Interviewer: The target is a DUF4142 domain-containing protein from Asticcacaulis: MFMSPHNLTALLSNALPFPAAHKFNRSLTGAQFAARASMLNGCAIKLHRLAIERSSRAEVRDYARQMAEAHIWTAEALLTSVQSTHLHVELYQQPDDRHHRRLEALNLVALPDFDYDYIDAQNRLYMELIVLSEQYIETGADKALAFFATNTLSYLSHHLQQFAPLAGADCQ

The starting binder is a 116-residue nanobody: QVQLVESGGGLVRTGGSLRLSCAASGSISRIAGFKWYRQAPGLQREWIATIPRYGPIFYASSVEGRFTGSRENEETVYLYLNNLEPEDTAVYYCEVRDSETGETYWGQGTQVTVSS

Predicted complex (target, then binder):
């Protein structure tokens, strides 16, 4: 089923298990944004590294390698953005318990299903980053972090739209 | 042996535009991405943009909205400088990183001068 073109954030929000009328009623501090973005970015690196090890398809491994590299650069950019502020926040990339369990579950998926579940896990993780970034853009005060969030939102939103057919093709 | 060549600098009036390029050549195994820096007289070198091979392009807040990076190919990137102001006067440098060795390489720089 093809949906009409919409604001990508609105479209992706409707595709998630979130309520359709989700509002950002509480402000997100720069420290809260940076810490969570760093953790989710670290999850992305681990996720893509798992696909480099587990996927039997060279195109998936090549994709995963490219994306792991992209997230390493994103980590540097986040650190640079934080350093340009007065915030005192430590950036840890270690997954929290929930994301750790998701990564463990993916590692146990049988090979015929691995690539599909990997892309699904990536898309869910990228939606968390998109929602986090949108919240900070709407409510956040730090200009450097707002620019980081804007670039992240734009890239991931475009990226998910561009690769939707790949995920669908594997469902045949 | 890796060579980086920046080009496209010059003299322009306030409000003008320039396109800088950075081209890497030589025995670099795999380019991870490029970074742009600038150094004005008497100041510390300032990071201004990161252009990874893959992923989003990031900008310093001092240039966000005015400068745009783009990828021409794996060995060449551009930095479009728009709405230039006298405080943008600096030598602009690029840095390339080899993703396999972790080595970084710098270009010689290109002078940008913005007159009032």
């Amino acid at each position: 089923m093809f949906m009409s073109p919409h604001n990508l954030t609105a479209l992706l929000s409707n595709a998630l298990p979130f309520p359709a009328a989700h509002k950002f009623n509480r402000s997100l501090t720069g420290a809260q944004f940076a810490a969570r973005a760093s953790m989710l970015n670290g999850c992305a690196i681990k996720l893509h590294r798992l696909a480099i090890e587990r996927s039997s398809r060279a195109e998936v491994r090549d994709y995963a390698r490219q994306m792991a590299e992209a997230h390493i650069w994103t980590a540097e950019a986040l650190l640079t953005s934080v350093q340009s502020t007065h915030l005192h926040v430590e950036l840890y990339q270690q997954p929290d318990d929930r994301h750790h369990r998701r990564l463990e579950a993916l590692n146990l998926v049988a090979l015929p299903d691995f690539d599909y579940d990997y892309i699904d896990a990536q898309n869910r993780l990228y939606m968390e980053l998109i929602v986090l970034s949108e919240q900070y853009i709407e409510t956040g005060a730090d200009k450097a972090l707002a620019f980081f969030a804007t670039n992240t939102l734009s890239y991931l939103s475009h990226h998910l739209q561009q690769f939707a057919p790949l995920a669908g093709a594997d469902c045949q | 042996q890796v060579q980086l060549v920046e080009s496209g600098g010059g003299l322009v009036r306030t409000g003008g535009s320039l396109r800088l390029s950075c081209a890497a050549s030589g025995s670099i195994s795999r380019i991870a991405g490029f970074k742009w820096y600038r150094q004005a007289p008497g100041l510390q070198r300032e990071w201004i943009a990161t252009i990874p091979r893959y992923g989003p392009i990031f900008y310093a807040s001092s240039v966000e909205g005015r400068f745009t990076g783009s990828r021409e190919n794996e060995e060449t990137v551009y930095l479009y400088l728009n709405n230039l102001e006298p405080e943008d006067t600096a030598v602009y440098y690029c840095e390339v990183r080899d993703s396999e060795t972790g080595e970084t390489y710098w270009g010689q720089g290109t002078q940008v001068t913005v007159s009032s």

Where is the site?

Designer: On a helical surface that includes target residues Glu69, Trp73, Glu76, Phe148 and Tyr155. All structures and binding changes here come from computation, not measurement. Numbering runs sequentially along each chain, without an antibody scheme.

Each candidate is compared with the reference, the best design so far. The starting binder cannot be placed reliably on the target, so its contacts are unknown.

Interviewer: Rate F58R, in the binder's CDR2 loop: helps, hurts, or neutral?

Designer: It hurts predicted binding. A positive charge replaces an aromatic ring, and the placement stays uncertain.

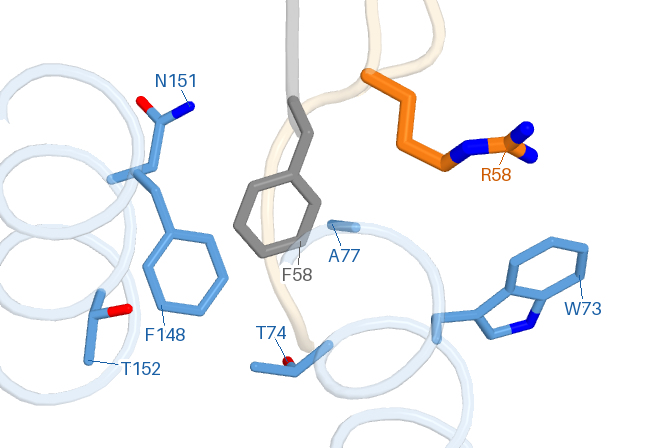
F58R, with the old side chain gray, the new one orange, and target residues including Trp73, Ala77 and Phe148 blue. The close-ups each come from a single predicted structure, whose polar contacts are dashed; only those that persist from model to model count as bonds in the text.

Interviewer: Does G55E, also in CDR2, give better affinity than the reference has?

Designer: No, poorer predicted affinity. No dependable pose emerges, though losing glycine may restrict how the loop bends.

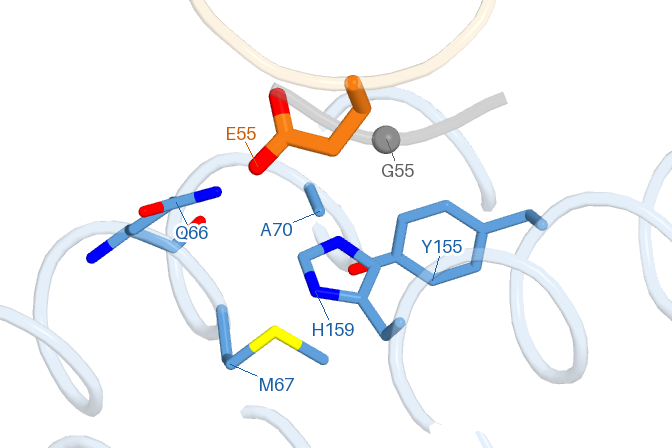
G55E with target residues including Gln66, Ala70 and Tyr155.

Interviewer: Is A32P+F58Y, spanning CDR1 and CDR2, predicted to bind more strongly?

Designer: No, it appears to bind more weakly. Proline constrains the backbone and tyrosine adds a hydroxyl, but their effects cannot be separated.

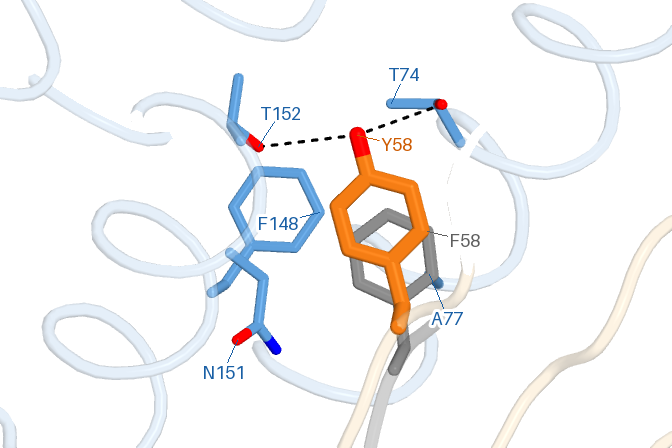
F58Y with target residues including Thr74, Phe148 and Asn151.

Interviewer: How would you rate P56L, in CDR2?

Designer: It hurts, by prediction. Leucine is bulkier and frees the backbone, so the loop may lose a useful shape.

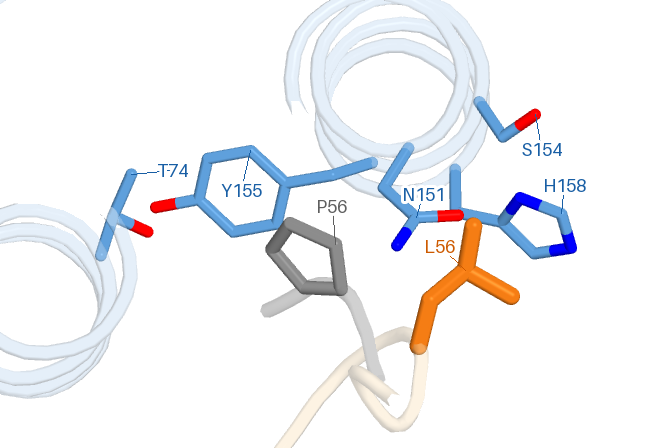
P56L with target residues including Asn151, Tyr155 and His158.

Interviewer: Does T50K+S99L, in CDR2 and CDR3, improve affinity?

Designer: No, computed affinity is poorer. Two small hydroxyl side chains give way to a charged one and a hydrophobic one, and either could be responsible.

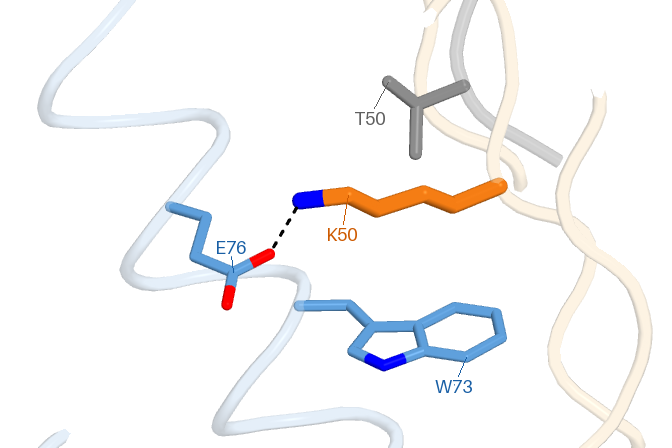
T50K with target Trp73 and Glu76.

Interviewer: Is S99Y alone expected to bind more strongly?

Designer: No, more weakly. A large ring may fit this CDR3 position poorly, though there is no trustworthy pose to check.

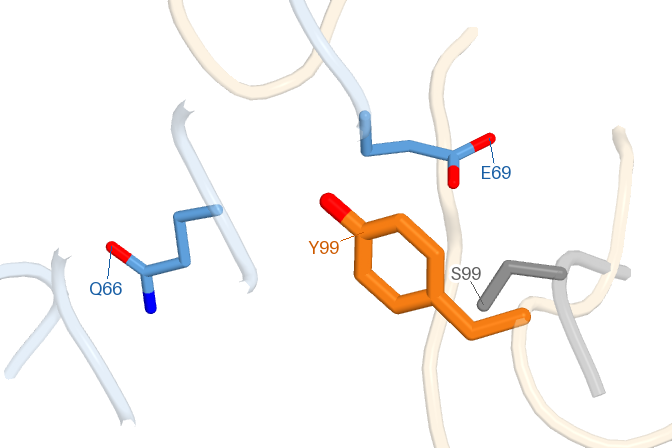
S99Y with target Gln66 and Glu69.

Interviewer: Does P52M, in CDR2, help, hurt or make no difference?

Designer: It hurts modelled binding. Flexible methionine replaces rigid proline, which might loosen the loop.

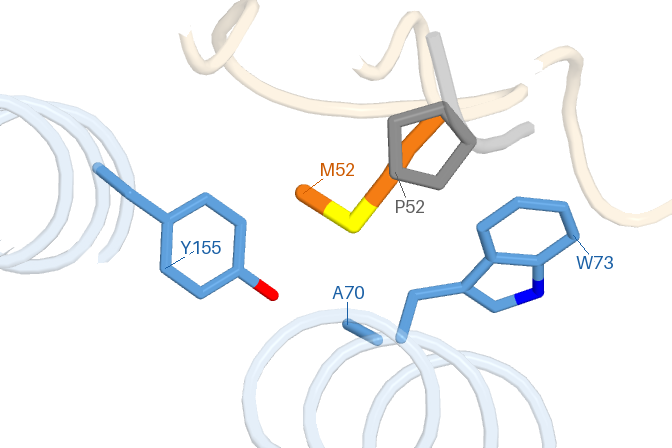
P52M with target Ala70, Trp73 and Tyr155.

Interviewer: Does F58E give better affinity?

Designer: No, poorer predicted affinity, with the placement still unreliable. Both charges fare worse at binder position 58, suggesting that the phenyl ring is useful.

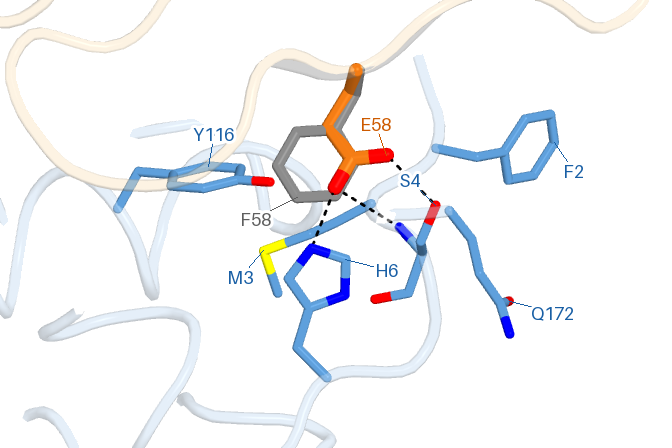
F58E, with the old binder laid onto the new pose, and target residues including Phe2, Met3 and Tyr116.

Interviewer: Is G55L predicted to bind more strongly?

Designer: No, it appears weaker. Hydrophobic leucine loses just as acidic glutamate does, so glycine's small size or backbone freedom may matter.

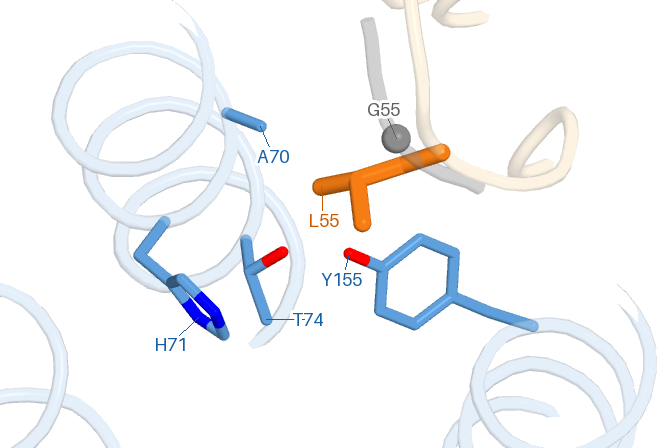
G55L with target Ala70, His71, Thr74 and Tyr155.

Interviewer: Rate G33D, in CDR1.

Designer: It hurts in the prediction. Aspartate adds bulk and charge where there is no side chain, but without a settled pose the cause stays open.

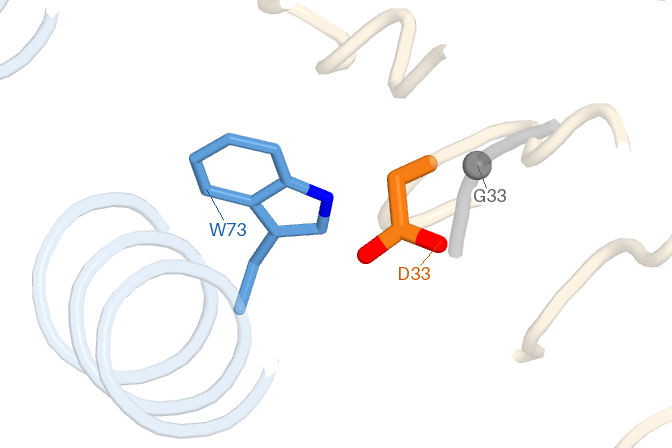
G33D with target Trp73.

Interviewer: Does K35M+I57A, in CDR1 and CDR2, beat the reference on affinity?

Designer: No, expected affinity is poorer. The binder loses a positive charge and some hydrophobic bulk together, so neither can be singled out.

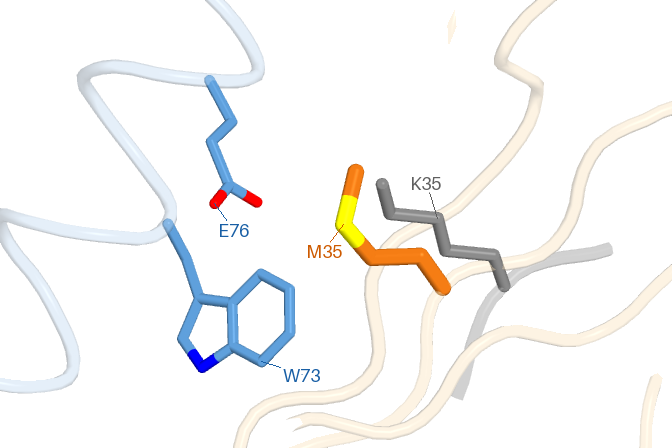
K35M with target Trp73 and Glu76.

Interviewer: Is Y54Q+F58I predicted to bind more strongly?

Designer: No, more weakly. CDR2 gives up two aromatic rings, perhaps sacrificing packing surface. The starting binder remains the reference.

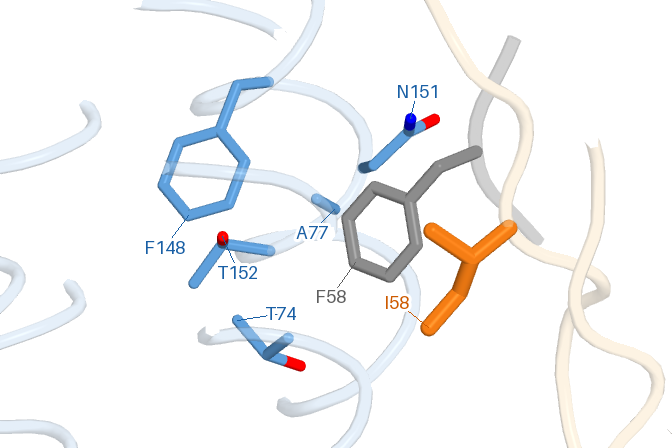
F58I with target residues including Thr74, Ala77 and Phe148.

Interviewer: Rate F34I, in CDR1: helps, hurts, or neutral?

Designer: It helps predicted binding greatly and becomes the reference. The binder now has a credible pose, yet its Ile34 makes no consistent contact with the target. The contacts don't explain the gain, which may come indirectly, through the loop's shape.

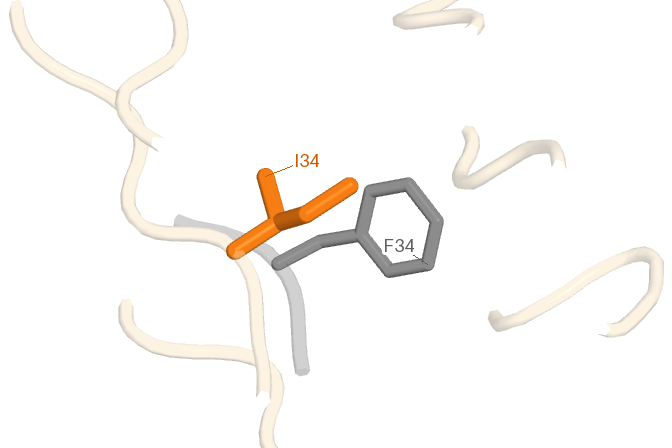
F34I, with no target residue close enough to be drawn.

Interviewer: With Ile34 carried forward, does A32S give better affinity?

Designer: Binder Ala32 rests against target Trp73 and hydrogen-bonds to it through the backbone. And yes, predicted affinity is better, making this the reference.

Ser32 keeps those interactions, adds a hydrogen bond to Trp73 and also lies against target Glu69. Its hydroxyl probably suits this partly polar spot while adding little bulk.

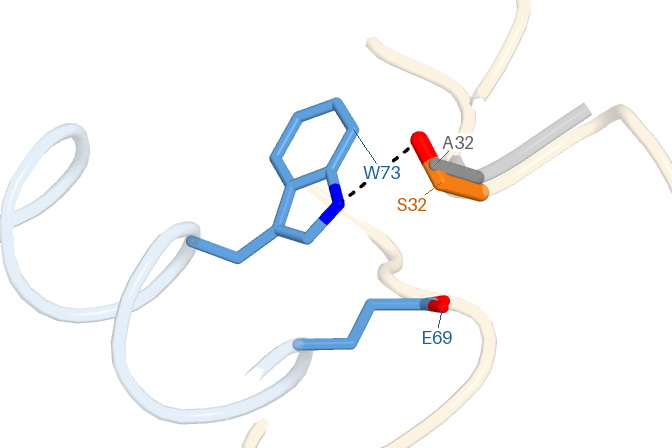
A32S with target Glu69 and Trp73.

Interviewer: Is Y54R, on that background, predicted to bind more strongly?

Designer: Binder Tyr54 lies against target Gln66, Glu69 and Ala70. The candidate is predicted to bind far more weakly, and it no longer has a reliable pose. Arginine might seem a good partner for Glu69, but tyrosine's flat ring probably fits this helix surface better.

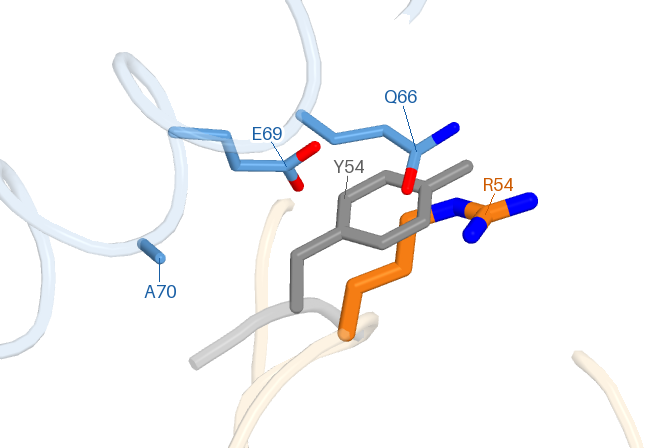
Y54R with target Gln66, Glu69 and Ala70.

Interviewer: How do you rate G33D+Y54M?

Designer: Binder Gly33 only grazes target Trp73, while Tyr54 has the contacts just described. The pair hurts predicted binding badly, and the placement becomes uncertain. Aspartate may crowd the tryptophan, and methionine may be a poor substitute for a ring. G33D alone is unfavorable in the starting binder, but its share here is unknown.

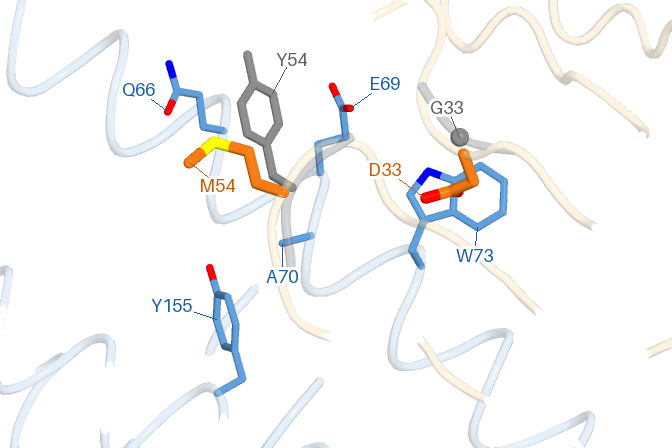
G33D+Y54M laid onto the earlier design's pose, with target residues including Gln66, Glu69 and Trp73.

Interviewer: Does G55S+P56A give better affinity than the reference has?

Designer: Binder Gly55 brushes target Ala70 and Tyr155, and binder Pro56 sits against that tyrosine. Computed affinity is far poorer, and no convincing pose remains. The glycine and proline may shape a turn that meets Tyr155, which would fit the earlier losses at both positions.

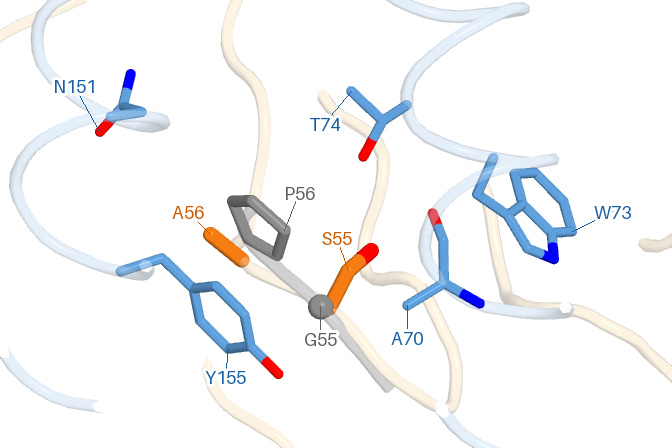
G55S+P56A laid onto the earlier design's pose, with target residues including Ala70 and Tyr155.

Interviewer: Is I34F+D98E predicted to bind more strongly?

Designer: In the reference, binder Ile34 just skims target Trp73, and Asp98 in CDR3 has no lasting target contact. Yes, the prediction is stronger binding, so this becomes the reference.

The restored Phe34 also just skims Trp73, and Glu98 has no regular partner. The changes are elsewhere, around target Glu69. It gains a salt bridge with binder Arg30 and a hydrogen bond with Ser99, while losing its salt bridge with binder Arg53 and its packing against Tyr54. The loops may be settling differently, but neither substitution can take the credit alone.

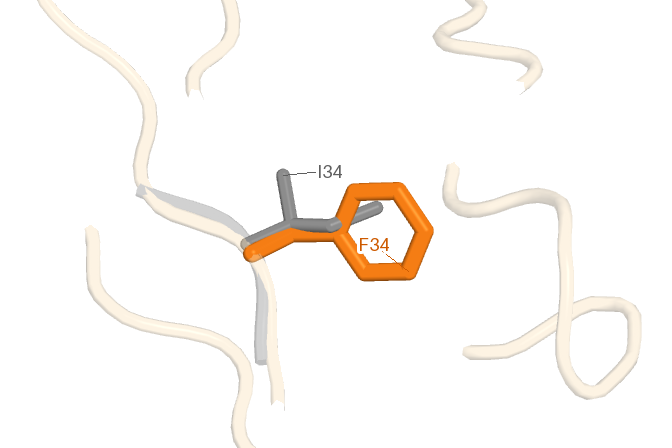
I34F, with no target residue near enough to be shown.

Interviewer: Which design is best overall?

Designer: That last candidate: QVQLVESGGGLVRTGGSLRLSCAASGSISRISGFKWYRQAPGLQREWIATIPRYGPIFYASSVEGRFTGSRENEETVYLYLNNLEPEDTAVYYCEVRESETGETYWGQGTQVTVSS

Since position 34 returns to phenylalanine, it differs from the start only by A32S+D98E. Its predicted binding is far better than the starting binder's, and its interface is modelled with confidence. Isoleucine at 34 is therefore helpful in one background but not required.

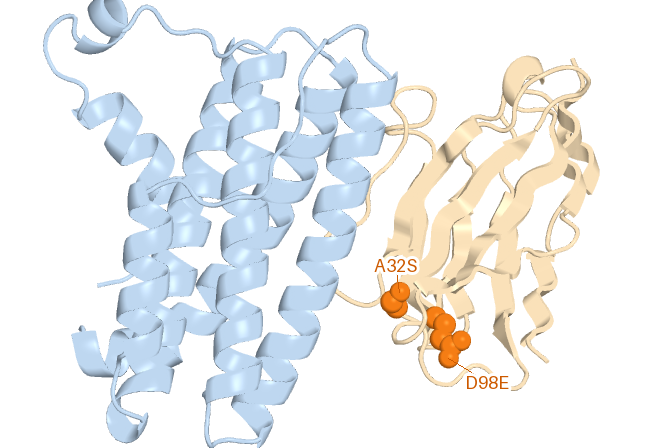
The whole final complex, with the target pale blue, the binder pale orange and the side chains changed by A32S+D98E as orange spheres.

Interviewer: What does this target want from a binder?

Designer: The predictions favor enclosing target Trp73 with the binder's compact Ser32, Thr50 and Pro52 and its long Lys35 and Arg97. Those last two also form salt bridges with target Glu76. Target Glu69 likewise takes a positive charge, from binder Arg30, and a hydrogen bond, from the small, polar Ser99.

They also favor rings in CDR2. Binder Tyr54 meets target Gln66, Pro56 meets target Tyr155, and Phe58 nestles among target Thr74, Ala77, Phe148 and Asn151. The binder's framework extends the interface, with Trp47 against target Thr80, and Ser61 and Glu64 against target Phe147.

In the binder, the predictions argue against charge at 58, aspartate at 33, bulk at 55 or 99, and replacing Pro52, Tyr54 or Pro56, although much of that evidence comes from candidates with uncertain poses. They favor a small hydroxyl side chain at 32, and suggest judging positions with little direct contact, such as 34 and 98, in combination with the rest of the loops.